# Designing a nanobody against a PqqD family protein

The target is a PqqD family protein from Myxococcia. Its site combines strand residues, which offer backbone hydrogen bonds, with helices bearing both nonpolar and polar side chains.

Target sequence: MSSLKQNSSVHFRNFDEHLILLDPNNALLHQLNEVGARIWELCDGQHTANEIANTLAQEYDVSVEQAREDLEQFTTQLKAKNLVTVGSSATT

Starting nanobody: QVQLVESGGGLVQPGGRLRLSCAASGFPISRHDMQWYRQSPGTERELVAAIDGRTGSTDYGDSVKGRFTISRDNAKTTVYLEMNSLKPEDTATYYCSADVDGFIYWGRGTQVTVSS

In silico complex, binder last:
């Protein structure tokens, strides 16, 4: 089982009503929407994709299938931008 | 790769009109929310107009309602801002933005200056 973890070199903070990620390798800023910011928070190295999708489905009152699709689209972008690393589930 | 490129800005007299274009690439605009923002020096960016990607519903900032119109051409992957009855307070850098797969993308902006 693999999990996603925020790349430790990436800084982030809230600015206005959006979460801003700073990639120090290329000095790019990435602005996340509300769902993206929530997924980012859950990329703590201790959640599998299934666990994140279940959390999103519950929090946003959508099907697990829709949450998994949205999650896959977003995490594909996170990996492509080197904003997360892939690791094993840390617990249990 | 998502890109947004604004064009159509310029200098115009009060009461004039301009049409801004935002050429989008790397995603289908028909399923993603698109917006126009503007920013004057010393202020935060303010929402000017928005178009819902799925429904095509539009929304506008109070200061531009009735004067500006957002529209899109899905085949050209382009969003427009028609600006009529321009006022000096409309002077700003206008930015196109898109909400794509959890990210918000911005263009570089185009300058609109309304001056007599």
């Amino acid at each position: 089982m693999s999990s996603l973890k925020q790349n430790s070199s990436v800084h982030f903070r809230n600015f206005d009503e959006h979460l801003i990620l700073l990639d120090p390798n290329n000095a790019l800023l990435h602005q996340l929407n509300e769902v993206g910011a929530r997924i980012w928070e859950l990329c703590d190295g201790q959640h599998t994709a299934n666990e994140i999708a279940n959390t999103l489905a519950q929090e946003y009152d959508v099907s697990v299938e829709q949450a998994r699709e949205d999650l896959e689209q977003f995490t594909t972008q996170l990996k492509a931008k080197n904003l997360v690393t892939v690791g094993s589930s840390a617990t249990t | 790769q998502v890109q947004l490129v604004e064009s159509g800005g310029g200098l115009v007299q009060p009461g004039g009109r301009l049409r801004l274009s935002c050429a989008a690439s790397g995603f289908p605009i028909s399923r993603h929310d698109m917006q126009w923002y503007r920013q004057s020096p010393g202020t935060e960016r303010e929402l000017v107009a928005a178009i819902d990607g799925r429904t095509g519903s539009t929304d506008y900032g109070d200061s531009v309602k009735g004067r500006f119109t957002i529209s899109r051409d899905n085949a050209k992957t382009t969003v427009y801002l028609e600006m009529n009855s321009l006022k000096p307070e409309d002077t700003a850098t206008y930015y196109c933005s898109a909400d794509v797969d959890g990210f918000i993308y911005w263009g570089r902006g185009t300058q609109v200056t309304v001056s007599s």

All structures and binding outcomes here are computed, not measured in a laboratory. Numbering is sequential along each chain, without an antibody scheme.

The binder initially relies on its CDR3 loop, where every mutation falls. Its G102 and I104 form backbone hydrogen bonds with target N33 and Q31, respectively, while F103 nestles among target H30, L32, F74, Q77, L78, K81 and L83. Each candidate is made from, and compared with, the template: the best design so far.

## F to P at position 103, I to V at position 104

What follows from placing proline and valine side by side? The pair is expected to hurt. No reliable binding arrangement emerges to replace the original. Proline removes the aromatic ring and restricts the backbone, either of which could contribute.

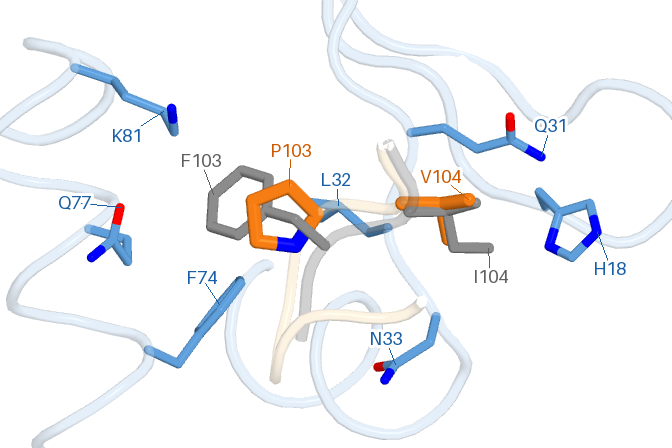
F to P at position 103 and I to V at position 104, overlaid on the template's pose, with old side chains gray, new ones orange and target residues, including Q31, L32 and F74, blue. The close-ups each come from a single predicted structure, whose polar contacts are dashed; the text counts only contacts that most of the models share.

## D to T at position 99, I to S at position 104

How do two small hydroxyl side chains fare? This candidate scores below the template. Binder D99 originally hydrogen-bonds to target N33, and I104 rests against target Q31, L32 and N33. The candidate cannot be placed with confidence, so the responsible mutation is unclear.

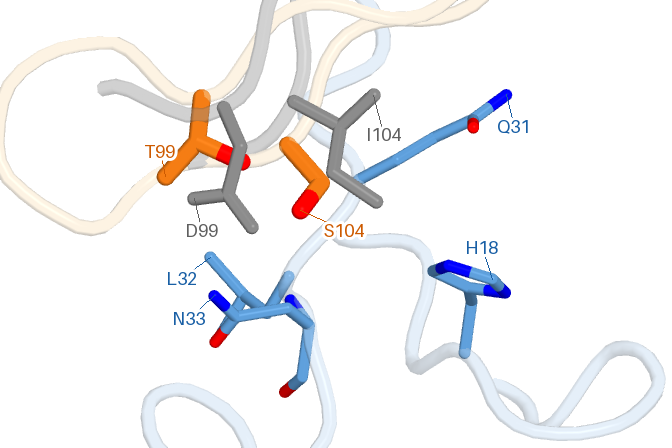
D to T at position 99 and I to S at position 104, near target Q31, L32 and N33.

## I to V at position 104

Does valine alone make a difference? It is predicted to be neutral, and the template stays. Valine loses contact with target L32 but keeps the backbone bond to Q31 and the packing against Q31 and N33. Isoleucine's extra carbon seems dispensable, which points to proline as the first candidate's problem.

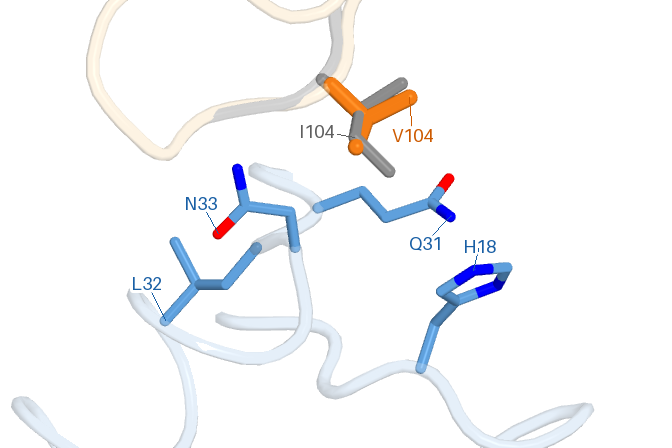
I to V at position 104, beside target H18, Q31, L32 and N33.

## F to R at position 103, Y to H at position 105

What happens with arginine and histidine? The candidate is expected to be a weaker binder. Its placement is uncertain. In the template, F103 is well surrounded whereas Y105 only grazes target Q77 and K81, so a charge in place of phenylalanine is the likelier cause, though unproven.

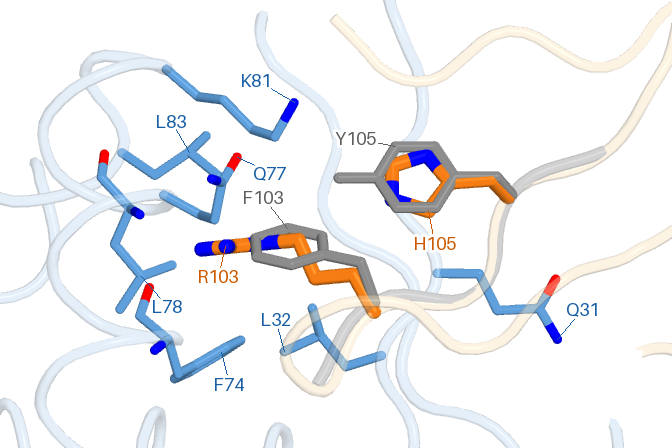
F to R at position 103 and Y to H at position 105, overlaid on the template's pose near target F74, Q77 and K81.

## G to T at position 102

What if the glycine becomes threonine? The mutation is predicted to be deleterious. Glycine pairs its backbone with target N33, while the threonine version finds no convincing fit. Branching right beside the backbone may be awkward here, but there are no contacts to confirm it.

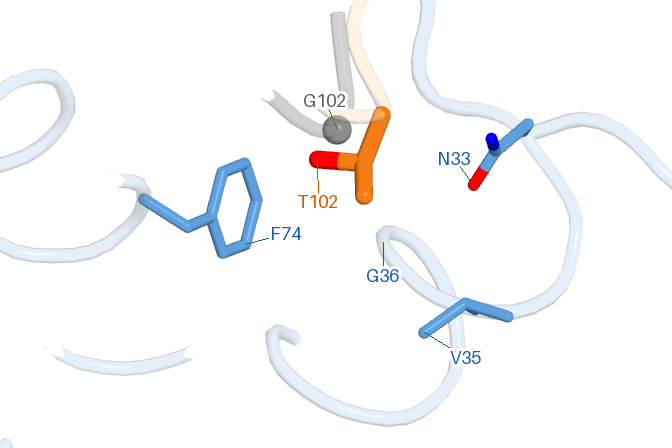
G to T at position 102, with target N33, V35, G36 and F74.

## D to N at position 99, F to L at position 103

How do two fairly conservative mutations compare with the template? They come out behind in the prediction. Asparagine removes a charge beside target N33, and leucine offers less surface than the ring lying against target L32 and F74. Without a trustworthy complex, neither can be singled out.

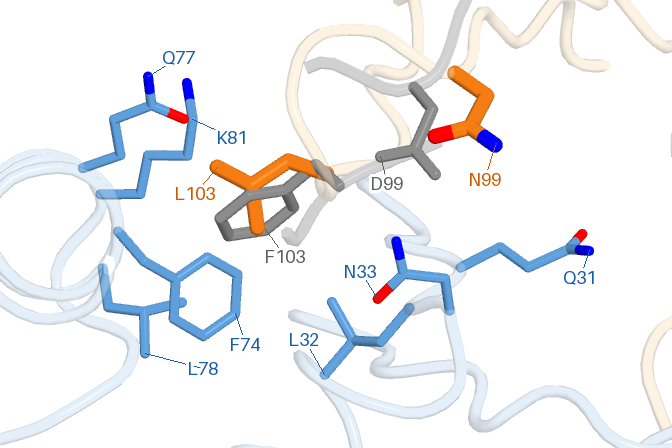
D to N at position 99 and F to L at position 103, near target L32, N33 and F74.

## D to E at position 99, I to V at position 104

What does a longer acid do alongside valine? This pair is expected to help, and it becomes the template. E99 keeps the hydrogen bond to target N33 without aspartate's packing, and V104 retains the backbone bond to target Q31. Since valine alone is neutral, glutamate probably supplies the gain, although the contacts do not show why.

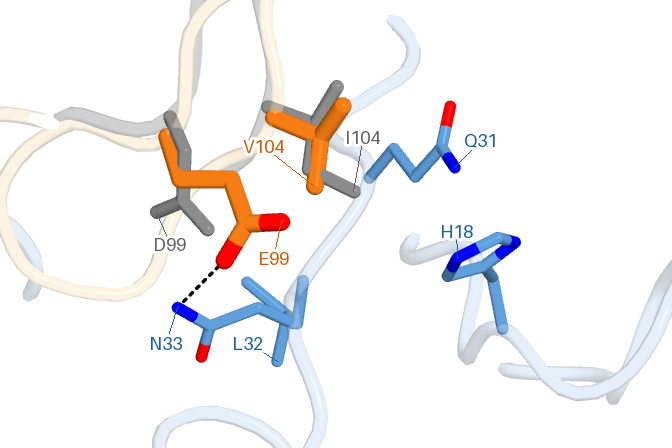
D to E at position 99 and I to V at position 104, beside target Q31 and N33.

## G to Y at position 102

How does a large aromatic fare in place of glycine? Tyrosine scores above the template and is carried forward. It preserves the backbone bond to target N33 and adds packing against N33, V35, G36, I39, D70 and F74. Elsewhere, binder D101 gains a hydrogen bond to target Q77, and F103 loses touch with target L83.

The likely benefit is that the ring covers a largely nonpolar helical surface beyond glycine's reach. Unlike threonine, tyrosine does not branch at its first side-chain carbon, so its bulk sits farther from the backbone.

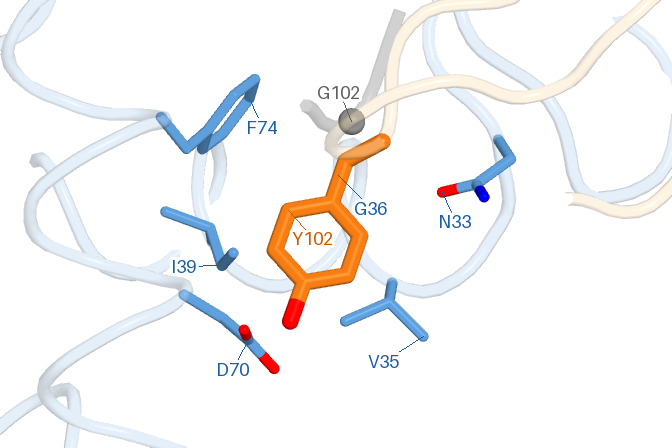
G to Y at position 102, among target N33, V35, G36, I39, D70 and F74.

## V to T at position 104

Does swapping a methyl group for a hydroxyl matter? It is expected to hurt badly. Valine lies against target Q31 and N33, whereas threonine leaves the binder without a dependable placement. The two have similar shapes, so polarity is the probable cause: burying a hydroxyl is costly unless it finds a partner.

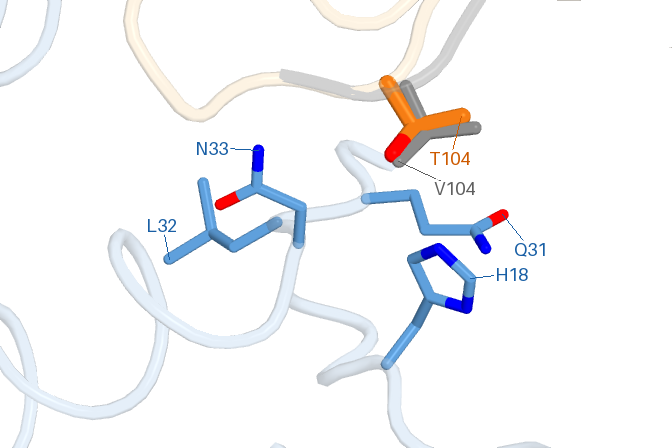
V to T at position 104, near target H18, Q31, L32 and N33.

## Y to T at position 102, F to L at position 103

What comes of replacing both neighboring rings? The candidate comes out far behind in the prediction. The template's rings together span the target from V35 and I39 to L32 and K81, and no credible complex appears without them. Lost packing is a reasonable explanation, but each mutation's share is unknown.

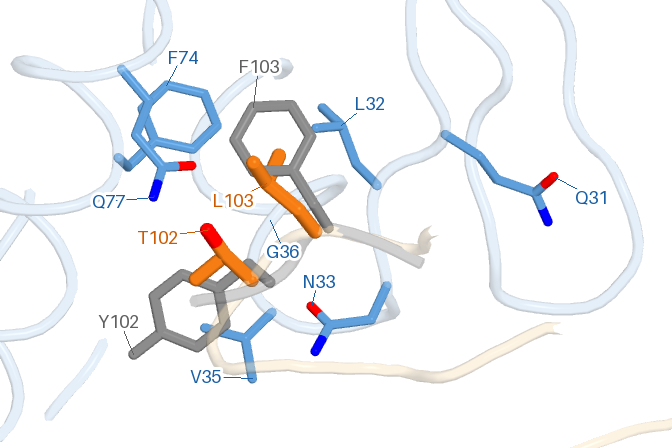
Y to T at position 102 and F to L at position 103, with target L32, V35, G36 and F74.

## D to T at position 101, Y to H at position 102

Where do threonine and histidine leave the design? It scores about level with the template, which is retained. T101 still touches target Q73 but lacks aspartate's hydrogen bonds to Q73 and Q77. H102 gives up target I39 while adding hydrogen bonds to N33 and D70, and binder F103 regains target L83. These gains and losses may cancel.

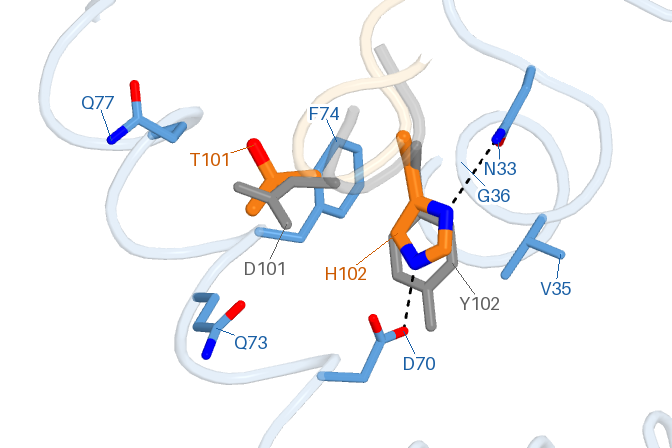
D to T at position 101 and Y to H at position 102, near target N33, D70, Q73 and Q77.

## Y to L at position 102, V to I at position 104

What is the effect of leucine with isoleucine? The combination is predicted to be deleterious. L102 keeps the backbone bond but misses target I39 and D70, and binder D101 loses its bond to target Q77. I104 adds contacts with target H18 and L32. Given the earlier tie between isoleucine and valine, the missing ring is the likelier cause.

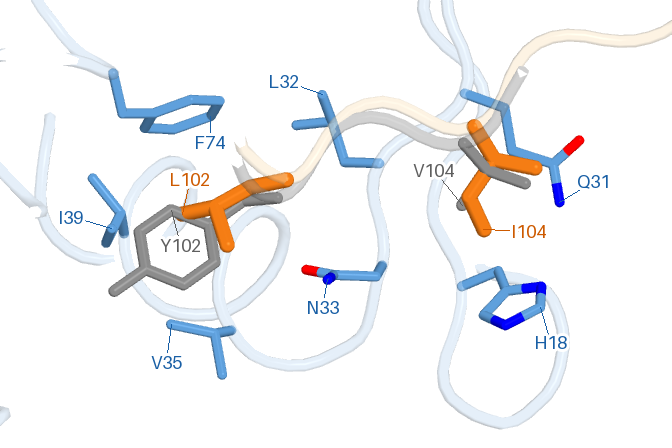
Y to L at position 102 and V to I at position 104, with target H18, L32, V35 and I39.

## D to E at position 101, F to R at position 103

How does the loop fare with glutamate and arginine? It is expected to be a much weaker binder. E101 merely brushes target Q73 and Q77, where aspartate makes hydrogen bonds. R103 bonds to target Q77 and touches F74 but abandons H30, L32 and K81, while binder Y102 stops packing against target N33. The new polar bond apparently cannot repay these losses.

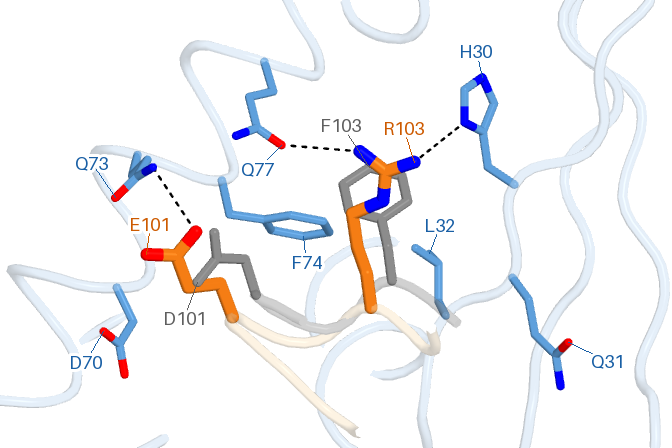
D to E at position 101 and F to R at position 103, near target L32, Q73, F74 and Q77.

## Y to F at position 102, F to E at position 103

What results from phenylalanine followed by an acid? This candidate scores far below the template. F102 preserves most of tyrosine's contacts, losing only the packing against target N33. E103 forms a salt bridge with target K81 and still meets L32, but gives up H30, F74 and Q77. This suggests that an ion pair is a poor substitute for a ring in these partly nonpolar surroundings.

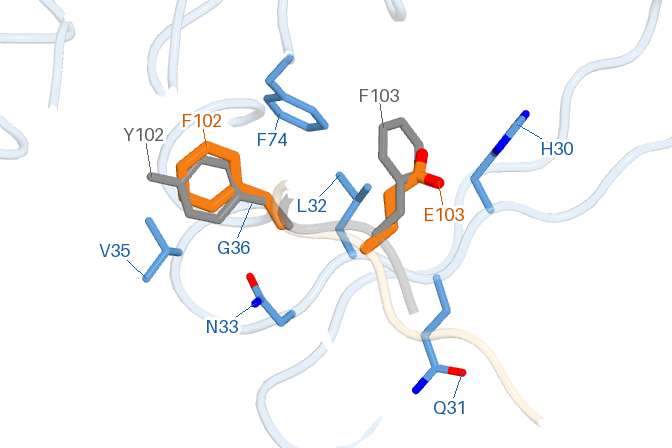
Y to F at position 102 and F to E at position 103, beside target H30, L32, N33 and F74.

## D to I at position 101, F to W at position 103

What do isoleucine and tryptophan bring? Together they are predicted to be beneficial, and both enter the template. I101 trades aspartate's bonds to target Q73 and Q77 for packing against D70 and a backbone hydrogen bond to N33. W103 keeps phenylalanine's contacts, reaches target L78 and hydrogen-bonds to Q77. Binder Y102 loses its packing against target N33. This comparison alone cannot divide the credit.

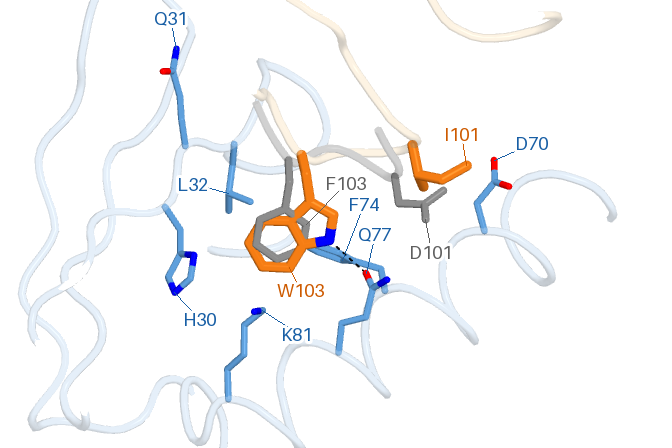
D to I at position 101 and F to W at position 103, among target L32, D70, F74 and Q77.

## W to F at position 103

What changes if phenylalanine returns? The mutation is predicted to be neutral, so tryptophan stays. F103 lacks the contacts with target H30 and L78 and the hydrogen bond to Q77. Binder I101 loses its bond to target N33 but picks up Q73 and F74.

Since either ring serves, isoleucine probably accounts for much of the preceding gain, perhaps by removing a negative charge near target D70.

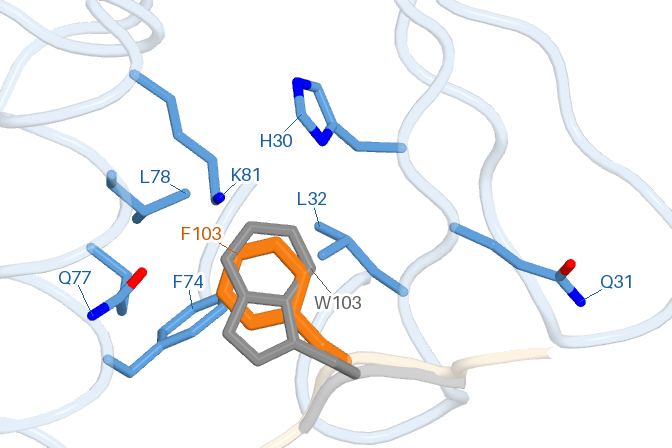
W to F at position 103, with target H30, L32, F74, Q77, L78 and K81.

## The resulting design

The best design carries D to E at position 99, D to I at position 101, G to Y at position 102, F to W at position 103 and I to V at position 104. It comes out far ahead of the start in the prediction, with moderate confidence in its interface.

Final sequence: QVQLVESGGGLVQPGGRLRLSCAASGFPISRHDMQWYRQSPGTERELVAAIDGRTGSTDYGDSVKGRFTISRDNAKTTVYLEMNSLKPEDTATYYCSAEVIYWVYWGRGTQVTVSS

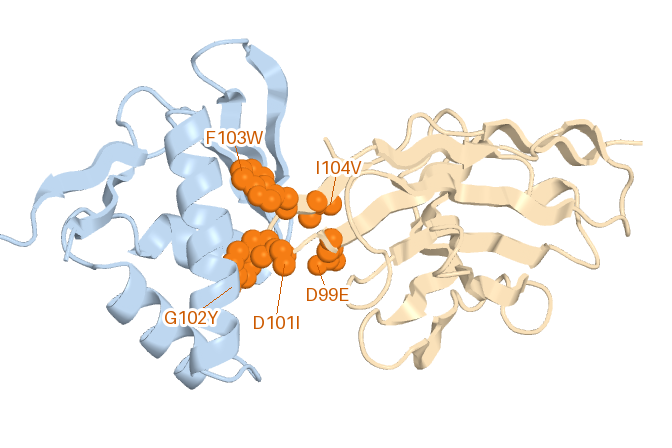
The whole final complex, with the target pale blue, the binder pale orange and side chains that differ from the start as orange spheres.

## What this target wants

The predictions favor a CDR3 whose backbone pairs with target N33 and Q31 through positions 102 and 104, with neighboring rings at 102 and 103 doing most of the packing. Tyrosine suits 102, covering the target around V35, G36 and I39, and histidine may also serve. Tryptophan or phenylalanine suits 103, against target L32 and F74.

Around this core, they favor nonpolar valine or isoleucine at binder position 104 and, less directly shown, isoleucine at 101 and glutamate at 99. Framework W106 hydrogen-bonds to target Q31 in both the starting and final designs.

The predictions argue against threonine at 102 and a hydroxyl side chain at 104. Every candidate without an aromatic ring at 103 also falls behind, although each carries a second mutation. Even a new hydrogen bond or salt bridge there does not appear to replace the ring's broad contact.